# Substitutions in a nanobody designed against a DUF1659 protein

The target is a DUF1659 domain-containing protein from Desulfosporosinus, possibly just one domain of it.

Target sequence: MSVQSIPLNSALVVVYQAGLTALGAPIKKQKSLNYLRFDASDQALHDAAHTLFGLSQNPVVEVLNRKTFELIEE

The site considered here comprises a helical stretch, the loops on either side of it and nearby strand residues. The binder is a 114-residue nanobody, whose framework carries the loops CDR1, CDR2 and CDR3.

Starting design: QVQLQESGGGLVQAGGSLRLSCAASGSNFSNAAMGWYRQAPGKQREFVAISVDGITLLAGSVKGRFTISRDNAKNTVYLQMNSLEPEDTAVYYCNVYANGRLYWGQGTQVTVSA

Computed backbone of the complex, before any changes:
């Protein structure tokens, strides 16, 4: 028996700065969009994040591509 | 230079349908993120839909009623709006993300009467 890794989906996770603490450190928050097709390209996800946050006053800090696999026995 | 032109807006009764179009020019946009935002009177512009590289994302308030599609040969993105409600009344703006910046169209008015 061997284990297969079955691709399921991607999630776009946008980390943005939502303000500063009282001591001036950045407050970071996340917005996640789940259940995107697994083969979503990194460029497409990056561009989607910047489009979604294009009117936001909260700067994008980083954009993450989070992929999900199912592990199964054959 | 990048230009966006929306069309297809108008007056429609609740329950009706409209299809918006947005033609982009000034570059090859086949891989660019293109989308739709809307702004109701007295409210901030809000996300409606985005299409990029075969991915489509829709705002929760329009899922099941609106569909975004595109024709890369025409550099055009479409918003099919079904089961329209009075709260969908807004100016609808097309956008494209290209060259590290976001470009906007001038908007097309959609009015949904009860």
């Amino acid at each position: 028996m061997s284990v297969q890794s079955i691709p399921l989906n991607s999630a776009l996770v946008v980390v943005y700065q939502a303000g500063l603490t009282a001591l001036g450190a950045p407050i970071k928050k996340q917005k996640s969009l789940n259940y995107l097709r697994f083969d979503a390209s990194d460029q497409a996800l990056h561009d989607a994040a910047h489009t979604l946050f294009g009117l936001s006053q909260n700067p994008v800090v980083e954009v993450l591509n989070r992929k999900t696999f199912e592990l199964i026995e054959e | 230079q990048v230009q966006l032109q929306e069309s297809g807006g108008g007056l429609v009764q609740a329950g009706g349908s409209l299809r918006l179009s947005c033609a982009a020019s000034g570059s090859n946009f086949s891989n660019a993120a293109m989308g739709w935002y809307r702004q109701a009177p007295g409210k901030q512009r809000e996300f409606v839909a985005i299409s990029v590289d075969g991915i489509t994302l829709l705002a929760g308030s329009v899922k099941g009623r609106f569909t975004i599609s595109r024709d890369n040969a025409k550099n055009t993105v479409y918003l099919q709006m079904n089961s329209l409600e009075p709260e969908d009344t807004a100016v609808y703006y097309c956008n494209v993300y290209a060259n590290g910046r976001l470009y906007w169209g001038q908007g097309t008015q959609v009015t949904v009467s009860a």

Residues are numbered sequentially along each chain, not by an antibody scheme. All structures and outcomes below are computed predictions, plausible but untested by experiment. Each variant is built on the running best and compared with it. At first that is the starting design, which has no reliable placement on the target.

## Leu102Val

The computed verdict on Leu102Val is reduced binding. Valine shortens this CDR3 side chain and branches closer to the backbone. Neither design is placed reliably, so no contact explains the result, and Leu102 stays.

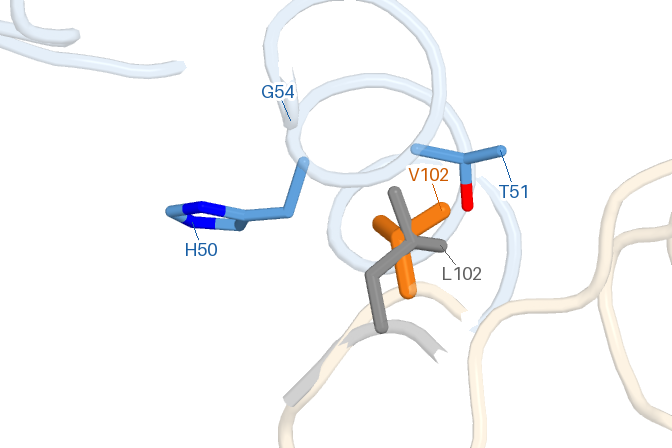
Leu102Val, with the old side chain in gray, the new one in orange and target His50, Thr51 and Gly54 in blue. Dashes in these pictures mark polar contacts in a single prediction; the text goes by what most predictions agree on, which may be fewer bonds.

## Ile55Leu + Leu102Pro

My prediction is that Ile55Leu + Leu102Pro weakens binding. The first substitution moves a side-chain branch in CDR2, while the second constrains the CDR3 backbone. With the pose still uncertain, neither can be singled out, and both are dropped.

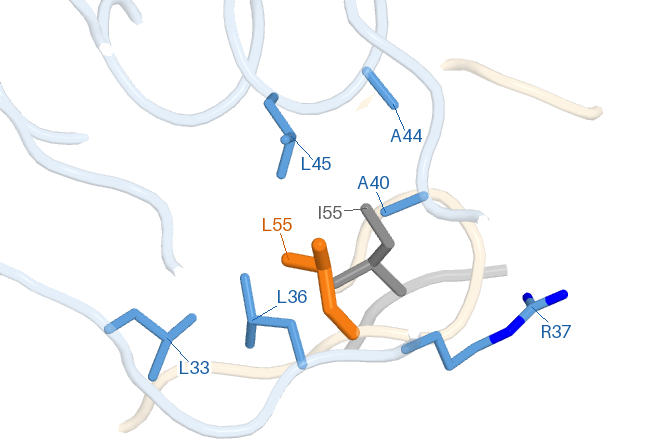
Ile55Leu with target Leu33, Leu36, Arg37, Ala40, Ala44 and Leu45.

## Leu102Asn

Modelling Leu102Asn suggests poorer binding to the target. Asparagine is near leucine in size but polar, so hydrophobic character may matter at this CDR3 position. There are no dependable contacts to check that against, and leucine is kept.

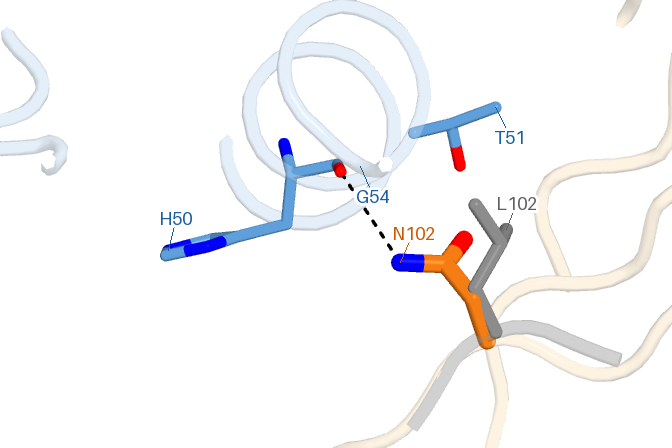
Leu102Asn with target His50, Thr51 and Gly54.

## Ala98Ile + Leu102Asn

The interface after Ala98Ile + Leu102Asn is predicted to be less stable. Extra hydrophobic bulk elsewhere in CDR3 does not make up for the asparagine. The pose remains unresolved, and the starting design is still the running best.

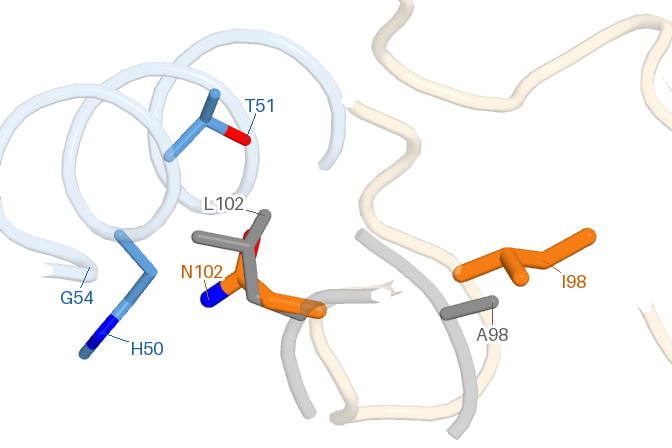
Ala98Ile + Leu102Asn with target His50, Thr51 and Gly54.

## Val52Ile + Asp53Asn + Tyr97Phe

For Val52Ile + Asp53Asn + Tyr97Phe, the predicted verdict is reduced binding. Each change is conservative: CDR2 gains a carbon and loses a charge, and CDR3 loses a hydroxyl. Without a trustworthy pose the cause is unknown, and none is kept.

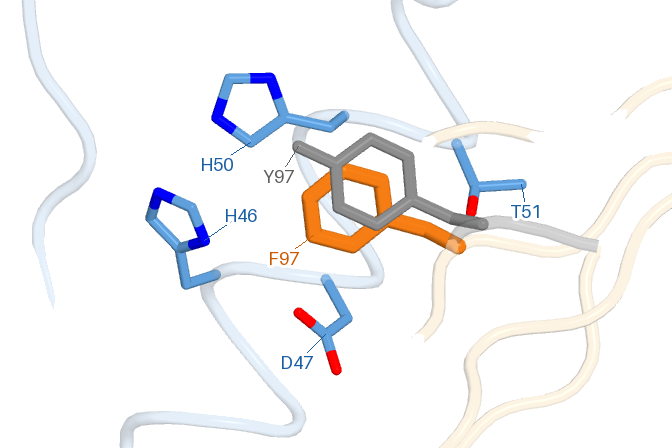
Tyr97Phe with target His46, Asp47, His50 and Thr51.

## Ile50Leu + Tyr97His + Leu102Ser

I expect that Ile50Leu + Tyr97His + Leu102Ser weakens binding. It reshapes a CDR2 side chain and makes two CDR3 residues smaller and more polar. Lost hydrophobic surface is a possible cause, though no reliable contacts support this. The variant is set aside.

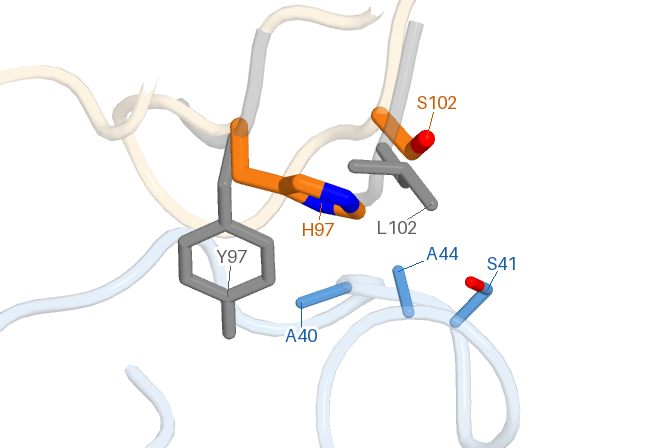
Tyr97His + Leu102Ser with target Ala40, Ser41 and Ala44, the old binder superimposed on the new pose.

## Asp53Thr + Gly54Glu + Leu102Asn

Modelling Asp53Thr + Gly54Glu + Leu102Asn points to poorer binding. The negative charge in CDR2 moves along by one position, replacing a flexible glycine. Leu102Asn is unfavorable alone and the placement stays uncertain, so little can be learned about the CDR2 pair. Nothing is carried forward.

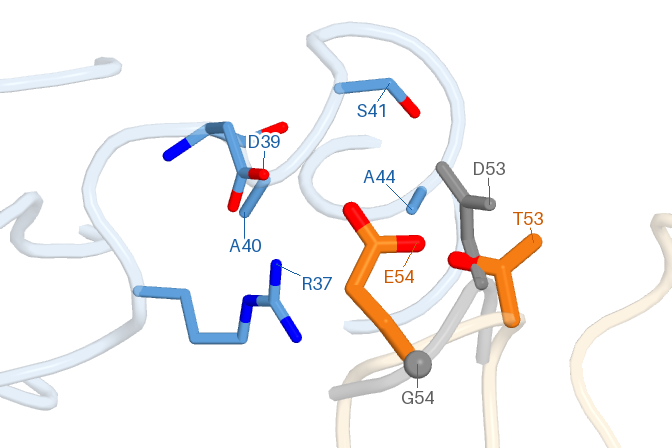
Asp53Thr + Gly54Glu with target Arg37, Asp39, Ala40, Ser41 and Ala44.

## Leu57Ile

The interface after Leu57Ile is predicted to be more stable. The nanobody now takes a credible pose, with Ile57 of CDR2 resting against Leu33 on a target strand.

The two side chains are isomers, so the difference lies in shape. Isoleucine branches at the beta carbon and favors an extended backbone, which may steady this part of CDR2 against the hydrophobic target residue. This variant becomes the running best.

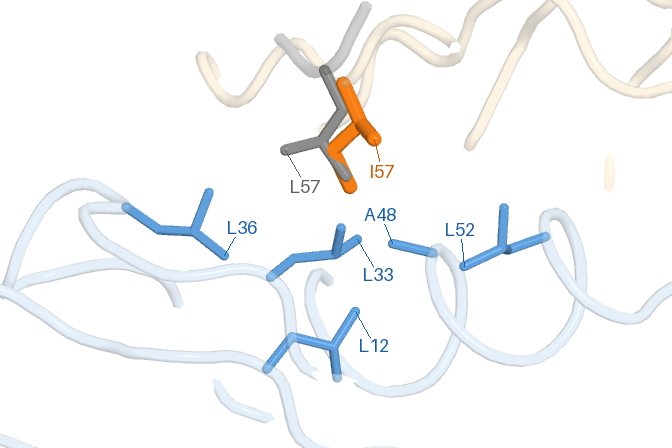
Leu57Ile with target Leu12, Leu33, Leu36, Ala48 and Leu52.

## Ile50Val + Leu58Tyr + Tyr97Arg

The computed verdict on Ile50Val + Leu58Tyr + Tyr97Arg is improved binding. In CDR2, Ile50 lies against target Ala48, Thr51 and Leu52, whereas the smaller valine reaches only Thr51. Binder position 58 makes no lasting contact before or after. In CDR3, Arg97 meets target Asp47 and His50 as tyrosine does, but its positive charge may better suit the acidic Asp47.

Elsewhere, binder Tyr37 gains a hydrogen bond to the backbone of target Gly54, and binder Val52 gains contact with target Ala48. The nanobody may be seated better along the helix, although no single substitution can take the credit. All three are carried forward.

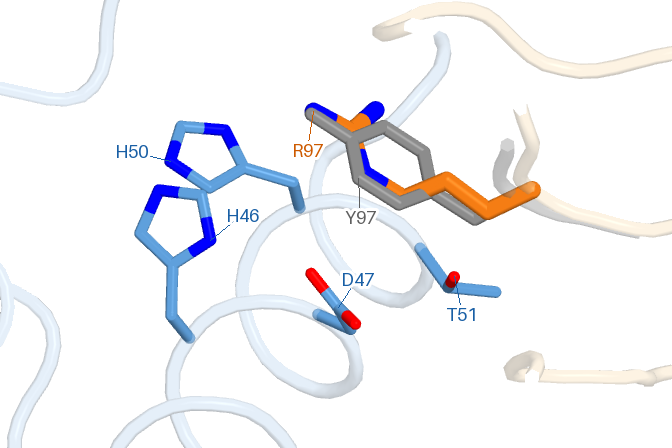
Tyr97Arg with target His46, Asp47, His50 and Thr51.

## Asp53Val + Thr56Asn + Ile57Val

My prediction is that Asp53Val + Thr56Asn + Ile57Val greatly weakens binding. In the running best, CDR2 Asp53 forms a salt bridge and a backbone hydrogen bond with target Arg37, hydrogen-bonds to target Ser41 and touches target Ala44. Valine cannot supply the polar side-chain interactions.

Binder Ile57, the partner of target Leu33, is also shortened, while binder Thr56 has no stable contact to lose. The pose becomes unreliable, perhaps through several effects together, and the set is discarded.

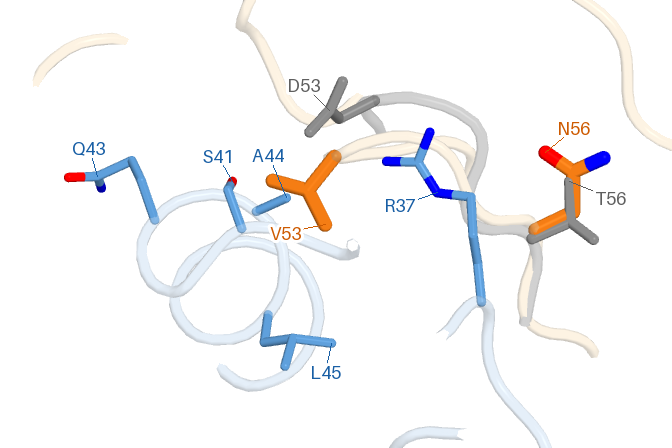
Asp53Val + Thr56Asn with target Arg37, Ser41, Gln43, Ala44 and Leu45, the variant superimposed on the earlier pose.

## Val50Thr + Val52Ile

Modelling Val50Thr + Val52Ile suggests much poorer binding. These CDR2 valines face the target helix, Val50 at its Thr51 and Val52 at its Ala44 and Ala48. The variant has no dependable placement. Threonine may bury an unpaired hydroxyl, or isoleucine may be too large for a close approach to the alanines. Both valines stay.

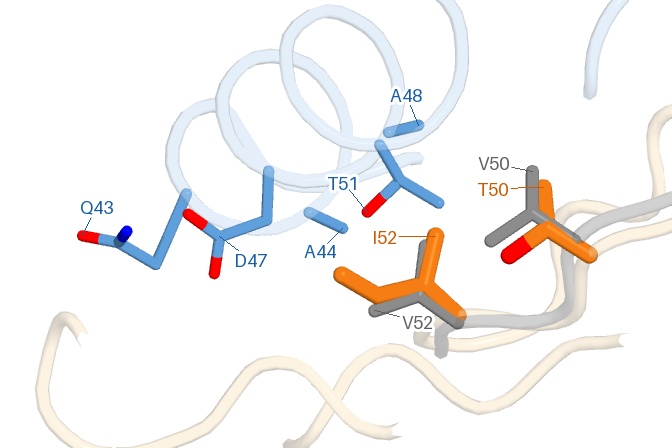
Val50Thr + Val52Ile with target Gln43, Ala44, Asp47, Ala48 and Thr51.

## Ile55Tyr

The interface after Ile55Tyr is predicted to be far less stable. Ile55 of CDR2 sits in a hydrophobic patch made by target Leu36, Ala40 and Leu45, and with tyrosine no convincing pose remains. The large ring and its hydroxyl probably do not fit this space. The substitution is rejected.

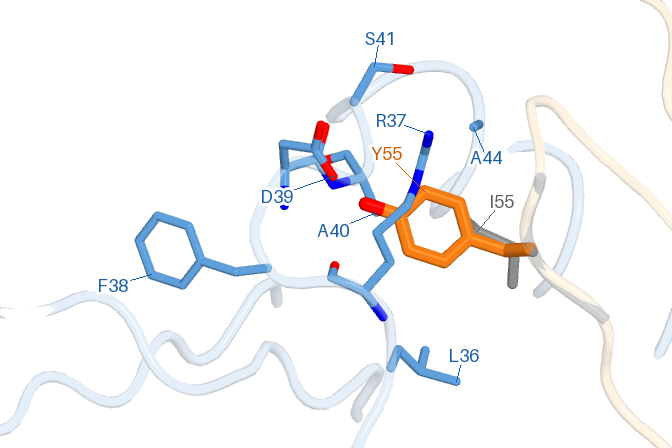
Ile55Tyr with target Leu36 through Ser41 and Ala44, the variant superimposed on the earlier pose.

## Val52Pro + Ile55Asn

For Val52Pro + Ile55Asn, the predicted verdict is sharply reduced binding. The original CDR2 residues together cover target Leu36, Ala40, Ala44, Leu45 and Ala48, and the variant cannot be placed with confidence. Proline may distort the loop, and an amide is a poor partner for such nonpolar side chains. Either could be responsible, and neither is kept.

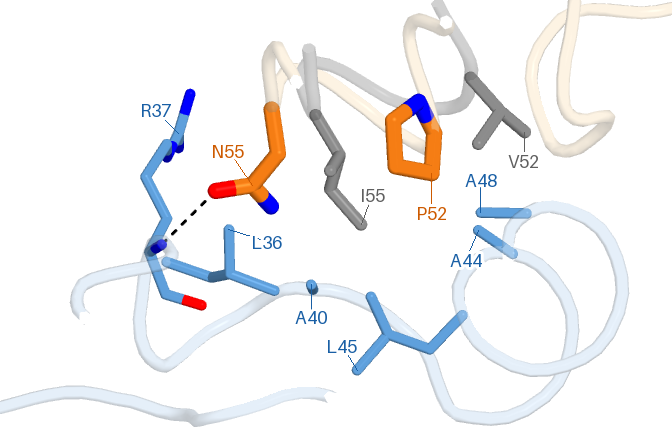
Val52Pro + Ile55Asn with target Leu36, Arg37, Ala40, Ala44, Leu45 and Ala48.

## Thr56Lys

I expect that Thr56Lys leaves binding about unchanged. Neither side chain makes a persistent target contact, although both neighbors in CDR2 do. This position probably faces solvent, where a long charged residue is easily accommodated. The running best retains Thr56.

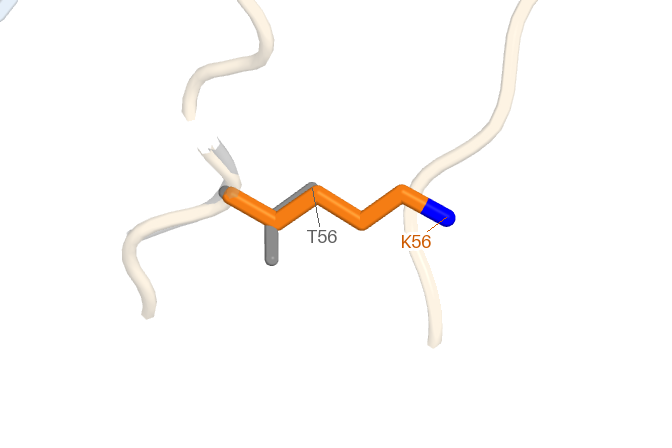
Thr56Lys, with no target residue near enough to be drawn.

## Ala33Pro

Modelling Ala33Pro indicates far poorer binding. Ala33 of CDR1 lies against target Asp47, and with proline the pose is no longer trustworthy. Proline adds bulk, restricts the backbone and removes its amide hydrogen, any of which could upset this close contact. Alanine stays.

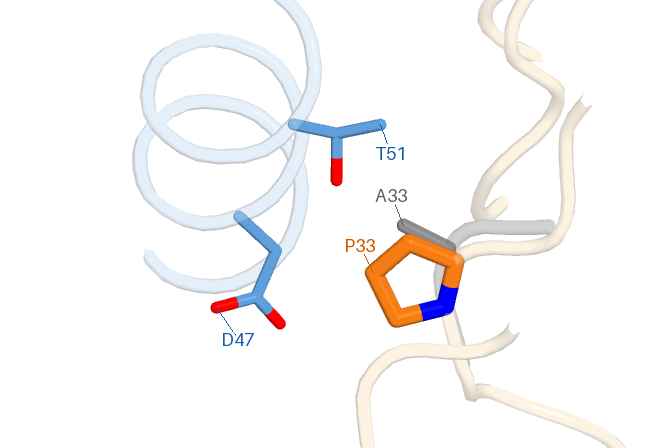
Ala33Pro with target Asp47 and Thr51.

## Asp53Tyr

The interface after Asp53Tyr is expected to be much less stable. A large neutral ring replaces the CDR2 aspartate that engages target Arg37, Ser41 and Ala44, and the placement becomes uncertain. Lost polar contacts, crowding or an altered loop shape could each contribute. The running best keeps Asp53.

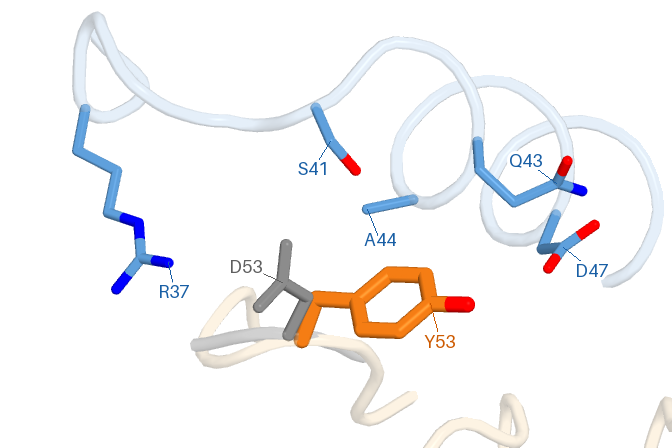
Asp53Tyr with target Arg37, Ser41, Gln43, Ala44 and Asp47.

## Gly54Leu + Ile55Val

The computed verdict on Gly54Leu + Ile55Val is improved binding. In CDR2, Gly54 only grazes target Arg37, whereas leucine lies against both Arg37 and Asp39 of that target loop. Even charged residues have carbon segments that a hydrophobic side chain can cover. Binder position 55 shifts from target Leu36, Ala40 and Leu45 to Ala44 and Leu45, and binder Val50 picks up target Ala48.

Meanwhile, binder Asp53 loses its salt bridge and backbone hydrogen bond with target Arg37, along with its hydrogen bond to target Ser41. The new packing apparently outweighs those losses. The pair enters the running best, with the share of each substitution unknown.

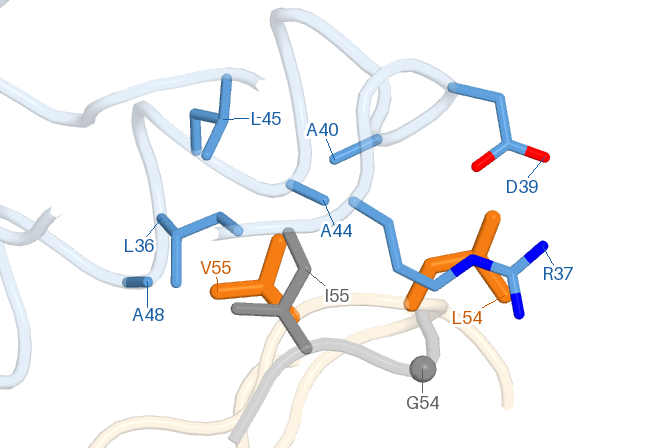
Gly54Leu + Ile55Val with target Leu36, Arg37, Asp39, Ala40, Ala44, Leu45 and Ala48.

## Val50Met + Ile57Asp + Arg97Tyr

My prediction is that Val50Met + Ile57Asp + Arg97Tyr severely weakens binding. In CDR2, Met50 keeps target Ala48 and Thr51 and adds Leu52, while Asp57 stays against target Leu33 and forms a salt bridge with target Lys31. In CDR3, Tyr97 touches target Asp47 and His50, but lacks the salt bridge to Asp47 that Arg97 makes in the running best.

Binder Leu54 also loses target Asp39, and binder Val55 trades target Ala44 and Leu45 for Leu36. A displaced CDR2, a charge beside a leucine and the missing arginine could all cost more than the new contacts return. The variant is dropped.

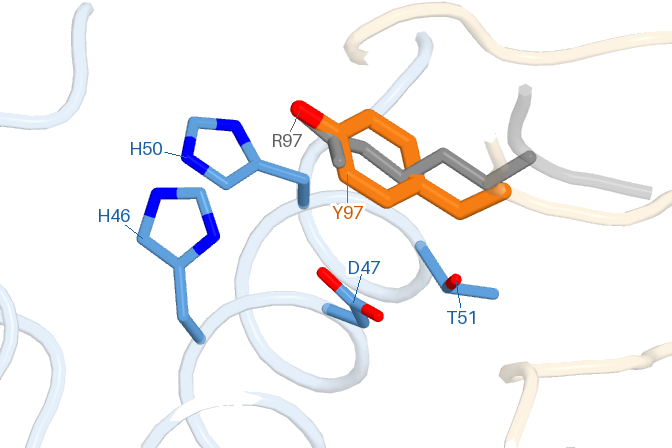
Arg97Tyr with target His46, Asp47, His50 and Thr51.

## The resulting design

The best design overall carries Ile50Val + Gly54Leu + Ile55Val + Leu57Ile + Leu58Tyr + Tyr97Arg. It is predicted to bind far better than the starting design, with moderate confidence in the modelled interface.

Final sequence: QVQLQESGGGLVQAGGSLRLSCAASGSNFSNAAMGWYRQAPGKQREFVAVSVDLVTIYAGSVKGRFTISRDNAKNTVYLQMNSLEPEDTAVYYCNVRANGRLYWGQGTQVTVSA

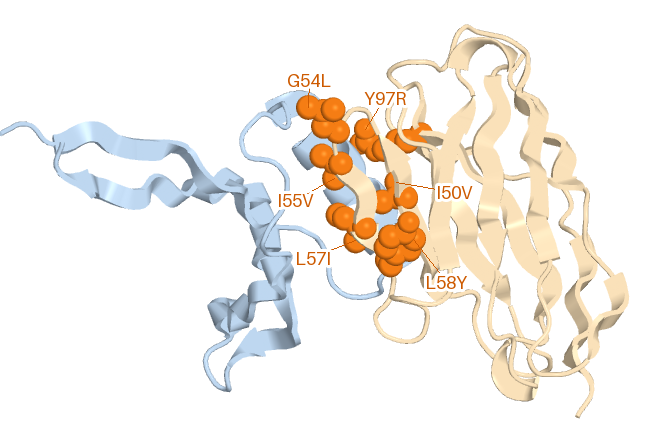
The whole final complex, with the target in pale blue, the binder in pale orange and side chains that differ from the start as orange spheres.

## What this target wants from a binder

The predictions favor a compact aliphatic surface on CDR2. Binder Val50, Val52 and Val55 cover Ala44, Leu45, Ala48 and Thr51 of the target helix. Binder Leu54 covers target Arg37 and Asp39, and binder Ile57 meets target Leu33. Only Leu57Ile shows its benefit in isolation, since the other retained substitutions arrive in groups.

Near target Asp47, the favored arrangement is a small Ala33 and a positive Arg97 on the binder, the latter also touching target His50. Binder Leu102 rests on target Thr51 and Gly54. Every variant replacing it fares worse, though all are made before a reliable pose emerges.

The framework contributes too, although it is never varied. Its Tyr37 hydrogen-bonds to the backbone of target Thr51, Leu52 and Gly54, and its Phe47 contacts target Leu52. Binder Tyr37, Arg45 and Trp104 gather around target Leu55.

The predictions argue against tyrosine at binder positions 53 and 55 and proline at 33. More tentatively, because the evidence comes from combinations, they disfavor polar or charged residues at 50, 55 and 57, extra bulk at 50 and 52, and proline at 52. Position 56 tolerates lysine without gain. Overall, they favor closely fitting nonpolar side chains in CDR2, with a positive charge beside target Asp47.